Designing a minibinder against an Ilyobacter methyltransferase

The target is a SAM-dependent methyltransferase from Ilyobacter, possibly just one domain of it: MTEKEILEKTVAFLEELGKKAGNMMPGDQRKYLARYSIGSMESLRRFWKYKKKQLDDIKGGQCGRFGPKRKSSS

The starting binder has 87 residues: SNEEAREIVSLIIEAREKTDSPELENIFELMMFILIYISDGELEPAEKVIKRLEREVKKSNIPPEVRRLIERAIKLLKEMLEKKKSQ

Modelled complex:
């Protein structure tokens, strides 16, 4: 797979996971997200946005002009 | 190394798309996040999720042929993580 194809699959995966987690009761949702070291639906959505932006940058034909933001500290 | 990493990622993505088993689905979802974390340089979350993956595989009831494949994938994920740590 190309980098673009991998990102497309990654974005699709995060969307599926968000849909699955969004259908869970809050206690179950928290346990499910914790499996992936994700603290909340907000964190999952932010992670999805980050990957989506990476995909959009590749689709725009750019050579990675902007670096990813670091969010690992929180 | 980039080609090797891309091959592993492709294998995991394809396996997840073909799986109908809830146990296997859970295992591949963990693998997807490990790959994402390694790719982004988030080494501590990657280690945490690898530990959870190993525990889930150990207690799973999956066919021996499939178990061997998953254990090989875990070994490759650990090698990718260790390589990333060394850089």
């Amino acid at each position: 797979m190309t980098e673009k194809e991998i990102l497309e699959k990654t974005v699709a995966f995060l969307e599926e996971l968000g849909k699955k987690a969004g259908n869970m009761m809050p206690g179950d949702q928290r346990k499910y997200l914790a499996r992936y070291s994700i603290g909340s639906m907000e964190s999952l959505r932010r992670f999805w946005k980050y990957k989506k932006k990476q995909l959009d940058d590749i689709k725009g034909g750019q050579c990675g002009r902007f670096g990813p933001k670091r969010k690992s500290s929180s | 190394s980039n080609e090797e990493a891309r091959e592993i990622v492709s294998l995991i993505i394809e396996a997840r798309e073909k799986t109908d088993s809830p146990e296997l689905e859970n295992i591949f979802e963990l693998m997807m996040f490990i790959l994402i974390y390694i790719s982004d340089g988030e080494l501590e979350p990657a280690e945490k999720v690898i530990k959870r993956l190993e525990r889930e595989v150990k207690k799973s009831n999956i066919p021996p042929e499939v178990r061997r494949l998953i254990e090989r994938a875990i070994k490759l994920l650990k090698e990718m993580l260790e390589k990333k740590k060394s850089q």

The site is mostly helical. The target offers nonpolar and aromatic side chains, including Ile6, Phe13, Leu14, Leu17, Tyr36, Ile38 and Phe47, along with charged ones such as Lys9, Glu16, Lys20 and Arg35. Binder helix 1 lies along target residues from Met1 to Glu16, helix 2 covers much of the nonpolar surface, and helix 3 meets target Arg35 and Tyr36.

All structures and outcomes here are model predictions, untested by experiment. Each change is made in the binder, and each mutant is built from and compared with the reference, the best design so far.

What happens when helix 2 receives Glu25Asp and Ile36Leu?

Result: The pair is predicted to destabilize the complex strongly. Ile36 rests against target Thr10, Phe13, Leu14 and Phe47, whereas leucine reaches only Leu14 and Lys51. Glu25 grazes target Lys20, and the shorter aspartate has no steady partner. Reduced nonpolar contact may contribute, but neither change is tested alone.

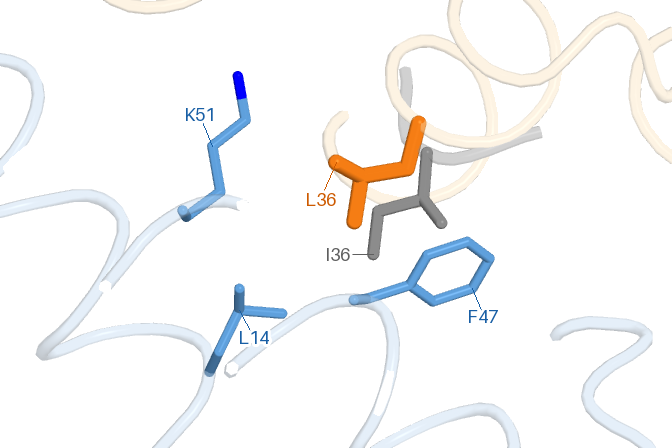
Ile36Leu near target Leu14, Phe47 and Lys51, with the old binder laid onto the new pose; in the close-ups, old side chains are gray, new ones orange and target residues blue. In every panel, a dashed line is a polar contact in that particular model; the description keeps to bonds found in a majority of the models.

How does the binder respond to Arg16Ala, Glu17Leu and Val49Pro?

Result: The mutant ranks far worse, and no reliable pose emerges. In helix 1, Arg16 leans on target Phe13 and forms a salt bridge with Glu16, while binder Glu17 pairs with target Lys9. Neither replacement has a charge to offer. Proline may also distort helix 3 where Val49 meets target Tyr36.

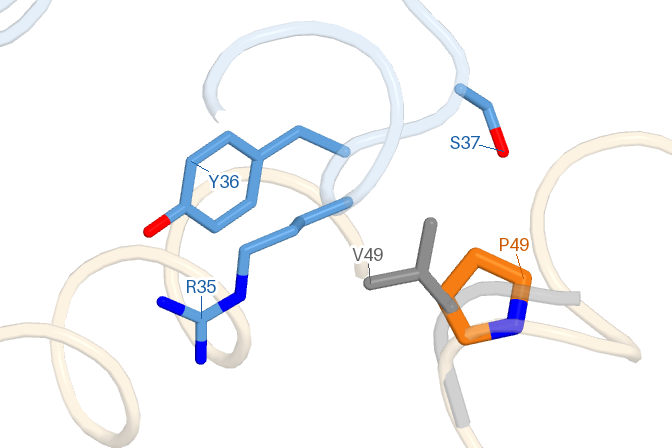
Val49Pro beside target Arg35, Tyr36 and Ser37.

What does Ile36Phe do by itself?

Result: It is predicted to be highly damaging, leaving the binder's placement uncertain. Phenylalanine is hydrophobic too, but its broad, rigid ring may not fit where isoleucine sits among target Thr10, Phe13, Leu14 and Phe47.

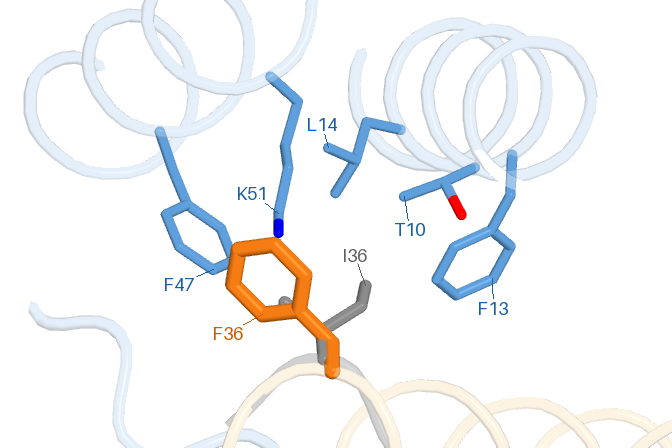
Ile36Phe laid onto the earlier pose, among target Thr10, Phe13, Leu14, Phe47 and Lys51.

And if Ile36Leu is combined with Tyr37His and Pro45Lys?

Result: This mutant ranks far better and becomes the reference, carrying all three changes forward. Leu36 lies against target Phe47 and Lys51. His37 keeps the tyrosine's hydrogen bond to the backbone of target Tyr36 and its contacts with Ser37 and Phe47. In helix 3, Lys45 settles against target Ser37, which proline only brushed, and may suit the helix better. Since Ile36Leu also appears in a poorly ranked mutant, its companions seem to matter, but no single change can take the credit.

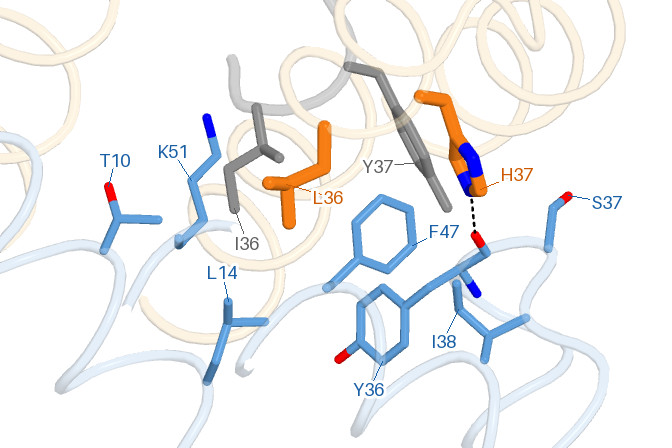
Tyr37His and Ile36Leu with target Thr10, Leu14, Tyr36, Ser37, Ile38, Phe47 and Lys51.

What follows from three leucines, Glu29Leu, Met32Leu and Lys45Leu?

Result: They are predicted to destabilize the complex greatly, and the pose is unresolved. In the reference, Glu29 touches target Phe13 and hydrogen-bonds to Tyr36, Met32 contacts target Thr10 and Phe13, and Lys45 meets target Ser37. Leucine cannot make that side-chain hydrogen bond and is less adaptable than methionine, so polarity and shape may both be at stake.

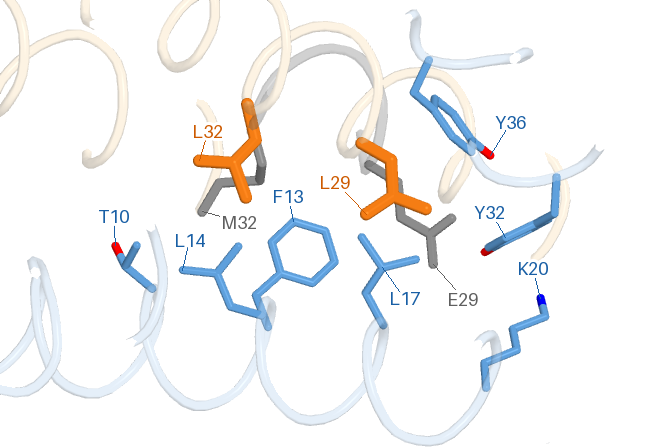
Glu29Leu and Met32Leu near target Thr10, Phe13, Leu14, Leu17, Lys20, Tyr32 and Tyr36.

Where does Ser10Glu, in helix 1, leave the design?

Result: It ranks worse. Glutamate retains serine's contact with target Met1 and adds a hydrogen bond to its backbone. Binder Arg6 and Glu29 gain hydrogen bonds too, but the salt bridge from binder Glu17 to target Lys9 disappears. That loss may outweigh the gains.

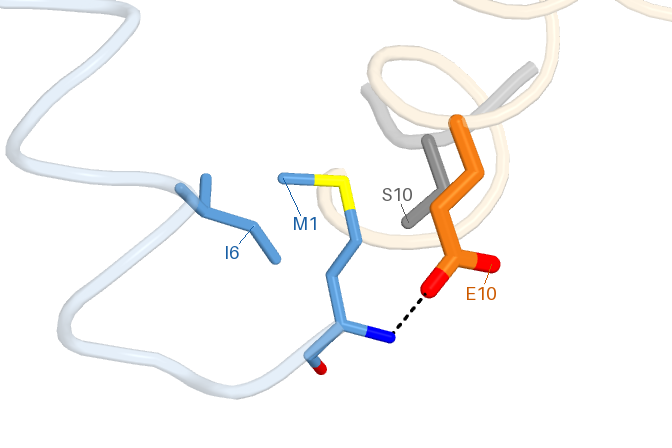
Ser10Glu beside target Met1 and Ile6.

How do His37Thr, Asp40Trp and Lys48Tyr fare together?

Result: They are predicted to be very damaging. Thr37 has no stable contact, giving up histidine's hydrogen bond to the backbone of target Tyr36. Trp40, in helix 2, trades a salt bridge with target Arg46 for contact with Thr10, Leu14 and Lys51. Tyr48, in helix 3, presses on target Ser37, which lysine scarcely reached. The binder shifts, and its Arg6 and Val9 leave target Ile6. Added aromatic bulk apparently fails to replace the polar anchors.

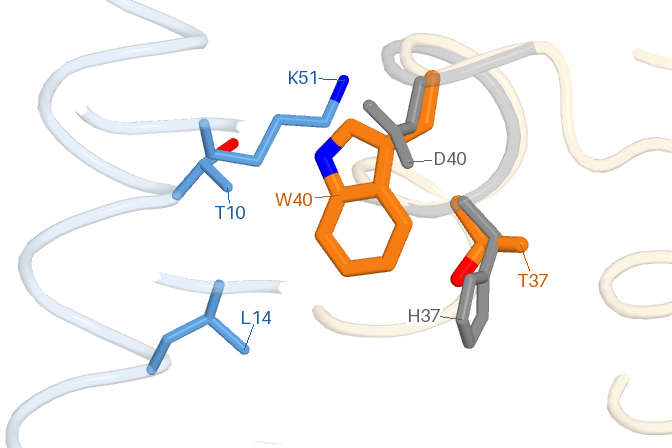
Asp40Trp and His37Thr with target Thr10, Leu14 and Lys51, the old binder laid onto the new pose.

What is the effect of Asn26Pro in helix 2?

Result: It is predicted to stabilize the complex, and this mutant is the new reference. Asparagine skims target Arg35 and proline skims Tyr36, so direct contact explains little. Elsewhere, binder Arg6, Phe28 and Glu29 gain contact with target Glu3, Phe13 and Leu17, respectively, while binder Glu29 and Phe33 leave target Phe13. Proline's constrained backbone may adjust how the helix sits.

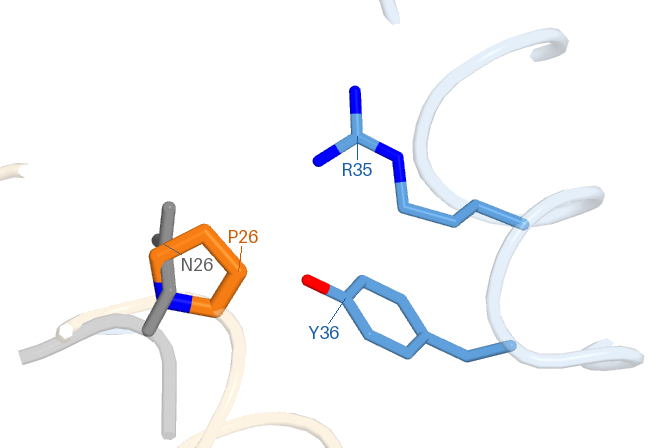
Asn26Pro beside target Arg35 and Tyr36.

What about Val9Ile with Leu35Tyr?

Result: The pair ranks worse. In helix 1, Ile9 touches target Ile6 just as valine does. In helix 2, Tyr35 hydrogen-bonds to target Lys51, where leucine had only a glancing contact with Phe47. Meanwhile binder Met32 loses target Leu14, and binder Leu36 loses target Leu44. The larger side chains may unsettle the neighboring nonpolar fit.

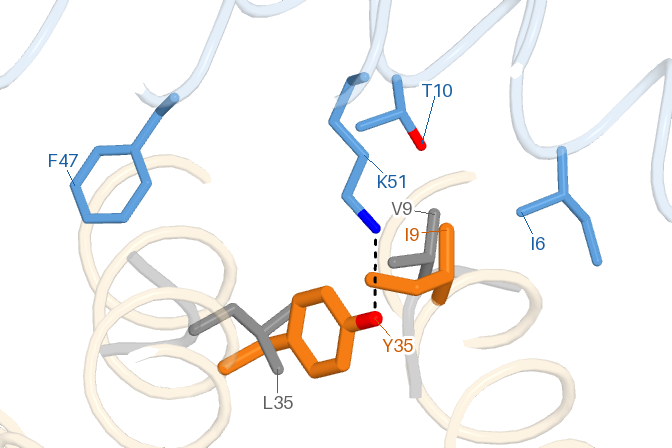
Val9Ile and Leu35Tyr with target Ile6, Thr10, Phe47 and Lys51.

In this newer background, what does Leu36Phe do?

Result: It is predicted to destabilize the complex severely. Leucine here contacts target Leu44 and Phe47, and the ring keeps only Phe47. Binder Met32 also loses target Leu14, and binder Ser39 loses target Phe47. Phenylalanine has now done poorly as a lone change in two backgrounds, suggesting that this spot suits a smaller aliphatic side chain.

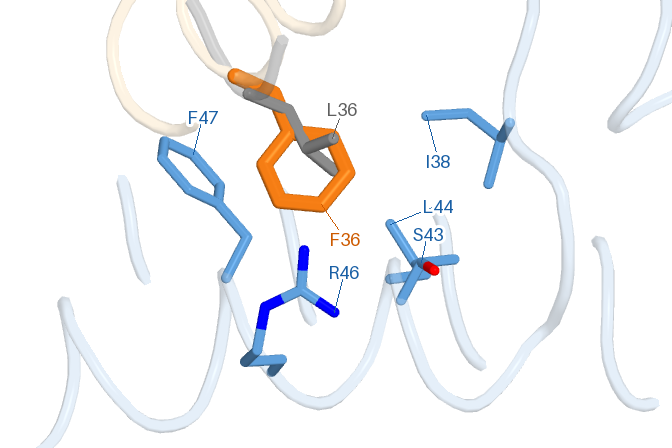
Leu36Phe among target Ile38, Ser43, Leu44, Arg46 and Phe47.

How does Leu30Gly with Lys48Arg compare?

Result: The combination is predicted to be advantageous, and both changes enter the reference. In helix 2, Gly30 gives up most of leucine's contact with target Tyr36, while Arg48, like lysine, hardly reaches target Ser37. However, the backbone of binder Pro26 now hydrogen-bonds to target Tyr36, and binder Leu36 gains target Ile38. Removing a side chain may let the helix approach more closely, though the two changes are not separated.

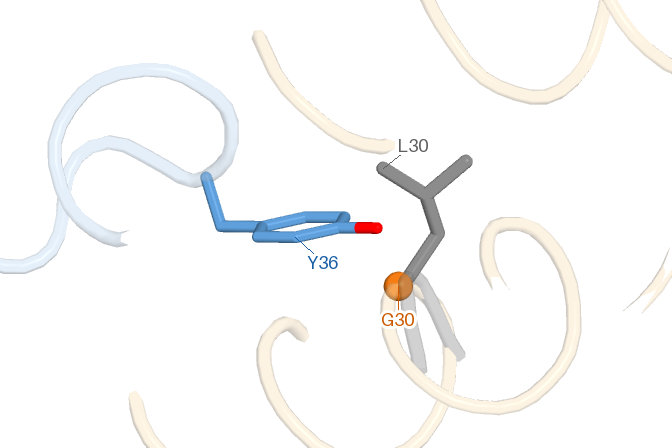
Leu30Gly beside target Tyr36.

What comes of Pro26Thr, Met32Gln and Leu36Glu, all in helix 2?

Result: The mutant ranks much worse, with no dependable pose. In the reference, Pro26 makes its backbone bond to target Tyr36, Met32 covers target Phe13 and Leu14, and Leu36 fits against target Ile38, Ser43 and Phe47. Burying an amide and a charge against this largely nonpolar surface is probably costly, and threonine also removes proline's constraint.

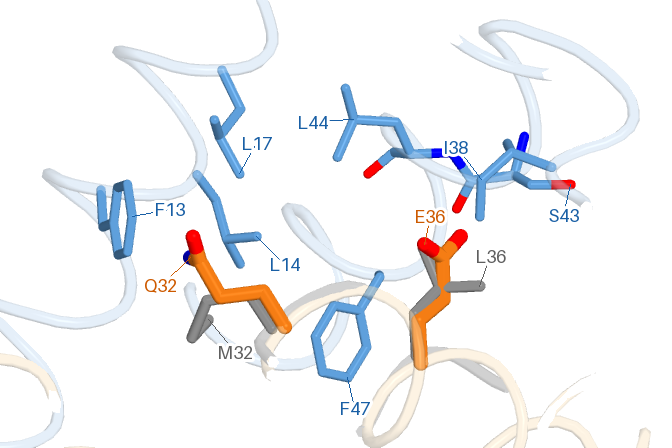
Leu36Glu and Met32Gln laid onto the earlier pose, with target Phe13, Leu14, Leu17, Ile38, Ser43, Leu44 and Phe47.

What does Phe28Leu do on the same helix?

Result: It is predicted to be severely damaging. Phe28 lies against target Phe13, which leucine only just reaches. Farther off, binder Arg6 loses its salt bridge with target Glu3, and binder Leu36 loses target Ile38. The aromatic ring seems to provide reach and to steady the wider interface.

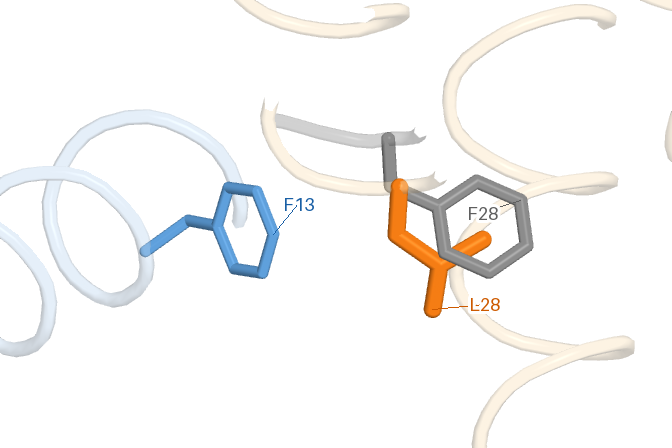
Phe28Leu beside target Phe13.

Suppose we make Asn2Leu in helix 1 and Arg52Phe in helix 3?

Result: The mutant ranks worse. Phe52 removes a close approach between positive charges, binder Arg52 and target Arg35, and contacts both Arg35 and Tyr36 on the target. But Leu2 forfeits asparagine's hydrogen bond to target Tyr50, and the bridge from binder Arg6 to target Glu3 goes too. The polar losses may exceed any benefit from the ring.

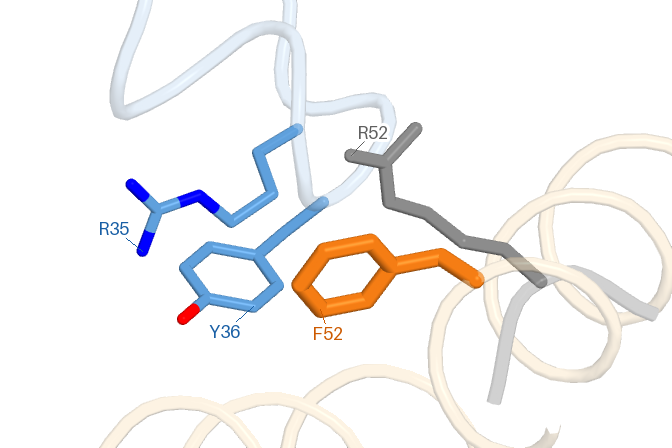
Arg52Phe beside target Arg35 and Tyr36.

What if Arg52Phe instead accompanies Ile13Glu and Ser21Asp?

Result: The set is predicted to be tolerated, ranking about level, and the reference stays. In helix 1, Glu13 turns isoleucine's contact with target Lys9 into a salt bridge and also touches Met1. Loop position 21 has no lasting contact either way, and Phe52 again meets target Arg35 and Tyr36. The pose shifts, parting binder Arg6 from target Glu3 and binder Arg16 from target Phe13, so gains and losses may cancel.

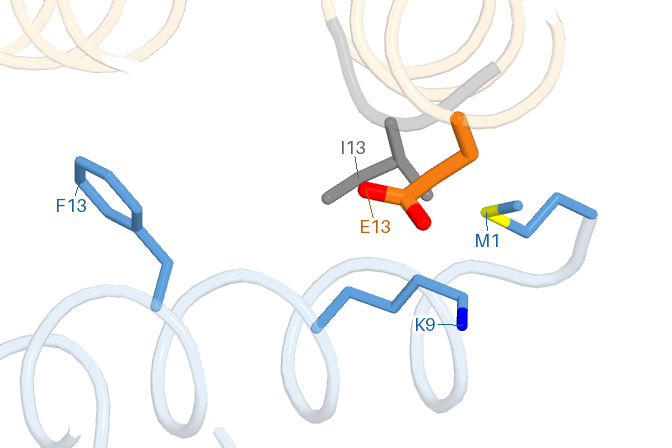
Ile13Glu with target Met1, Lys9 and Phe13.

And how does Ile13Glu behave alongside Glu4Leu?

Result: The ranking is essentially unchanged, and neither change is kept. Position 4, in helix 1, makes no consistent target contact with either side chain. Glu13 again bridges to target Lys9, and the pose again shifts with the same losses at binder Arg6 and Arg16. This points to the shared Ile13Glu as the likely cause of the rearrangement.

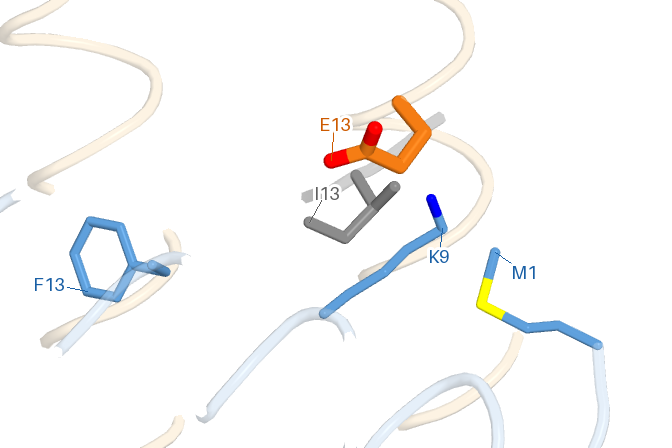
Ile13Glu near target Met1, Lys9 and Phe13.

The best design overall carries Asn26Pro, Leu30Gly, Ile36Leu, Tyr37His, Pro45Lys and Lys48Arg. It ranks far better than the start, and its interface is predicted with confidence.

Its sequence is: SNEEAREIVSLIIEAREKTDSPELEPIFEGMMFILLHISDGELEKAERVIKRLEREVKKSNIPPEVRRLIERAIKLLKEMLEKKKSQ

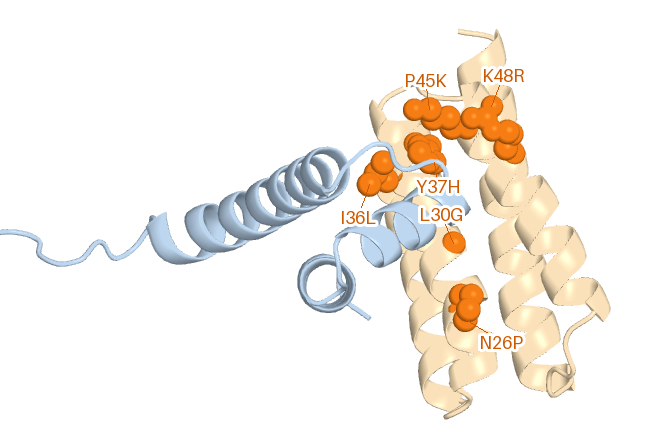
The final complex, with the target pale blue, the binder pale orange and side chains that differ from the start as orange spheres.

What, then, does this target want? The predictions favor a closely fitted nonpolar center on binder helix 2: aromatic Phe28 against target Phe13, flexible Met32 over target Phe13 and Leu14, Phe33 against target Leu17, Tyr32, Tyr36 and Ile38, and aliphatic Leu36 against target Ile38 and Phe47. Near target Tyr36 they favor binder Pro26 and, as part of a pair of changes, tiny Gly30. Binder His37 and Lys45, also adopted in combination, meet the target's loop at Ser37.

Around this center, the favored design keeps polar partners. Binder Arg6, Arg16, Glu17, Glu29 and Asp40 form salt bridges with target Glu3, Glu16, Lys9, Lys20 and Arg46, respectively. Binder Asn2 hydrogen-bonds to target Tyr50, and binder Glu29 to target Tyr32 and Tyr36.

The predictions most clearly disfavor phenylalanine at binder position 36, leucine at 28 and glutamate at 10. Mutants with several changes also argue, less directly, against making the center polar or replacing the surrounding polar anchors with hydrophobic residues. A new hydrogen bond or salt bridge is not enough for a better ranking; its value appears to depend on what happens to the rest of the interface.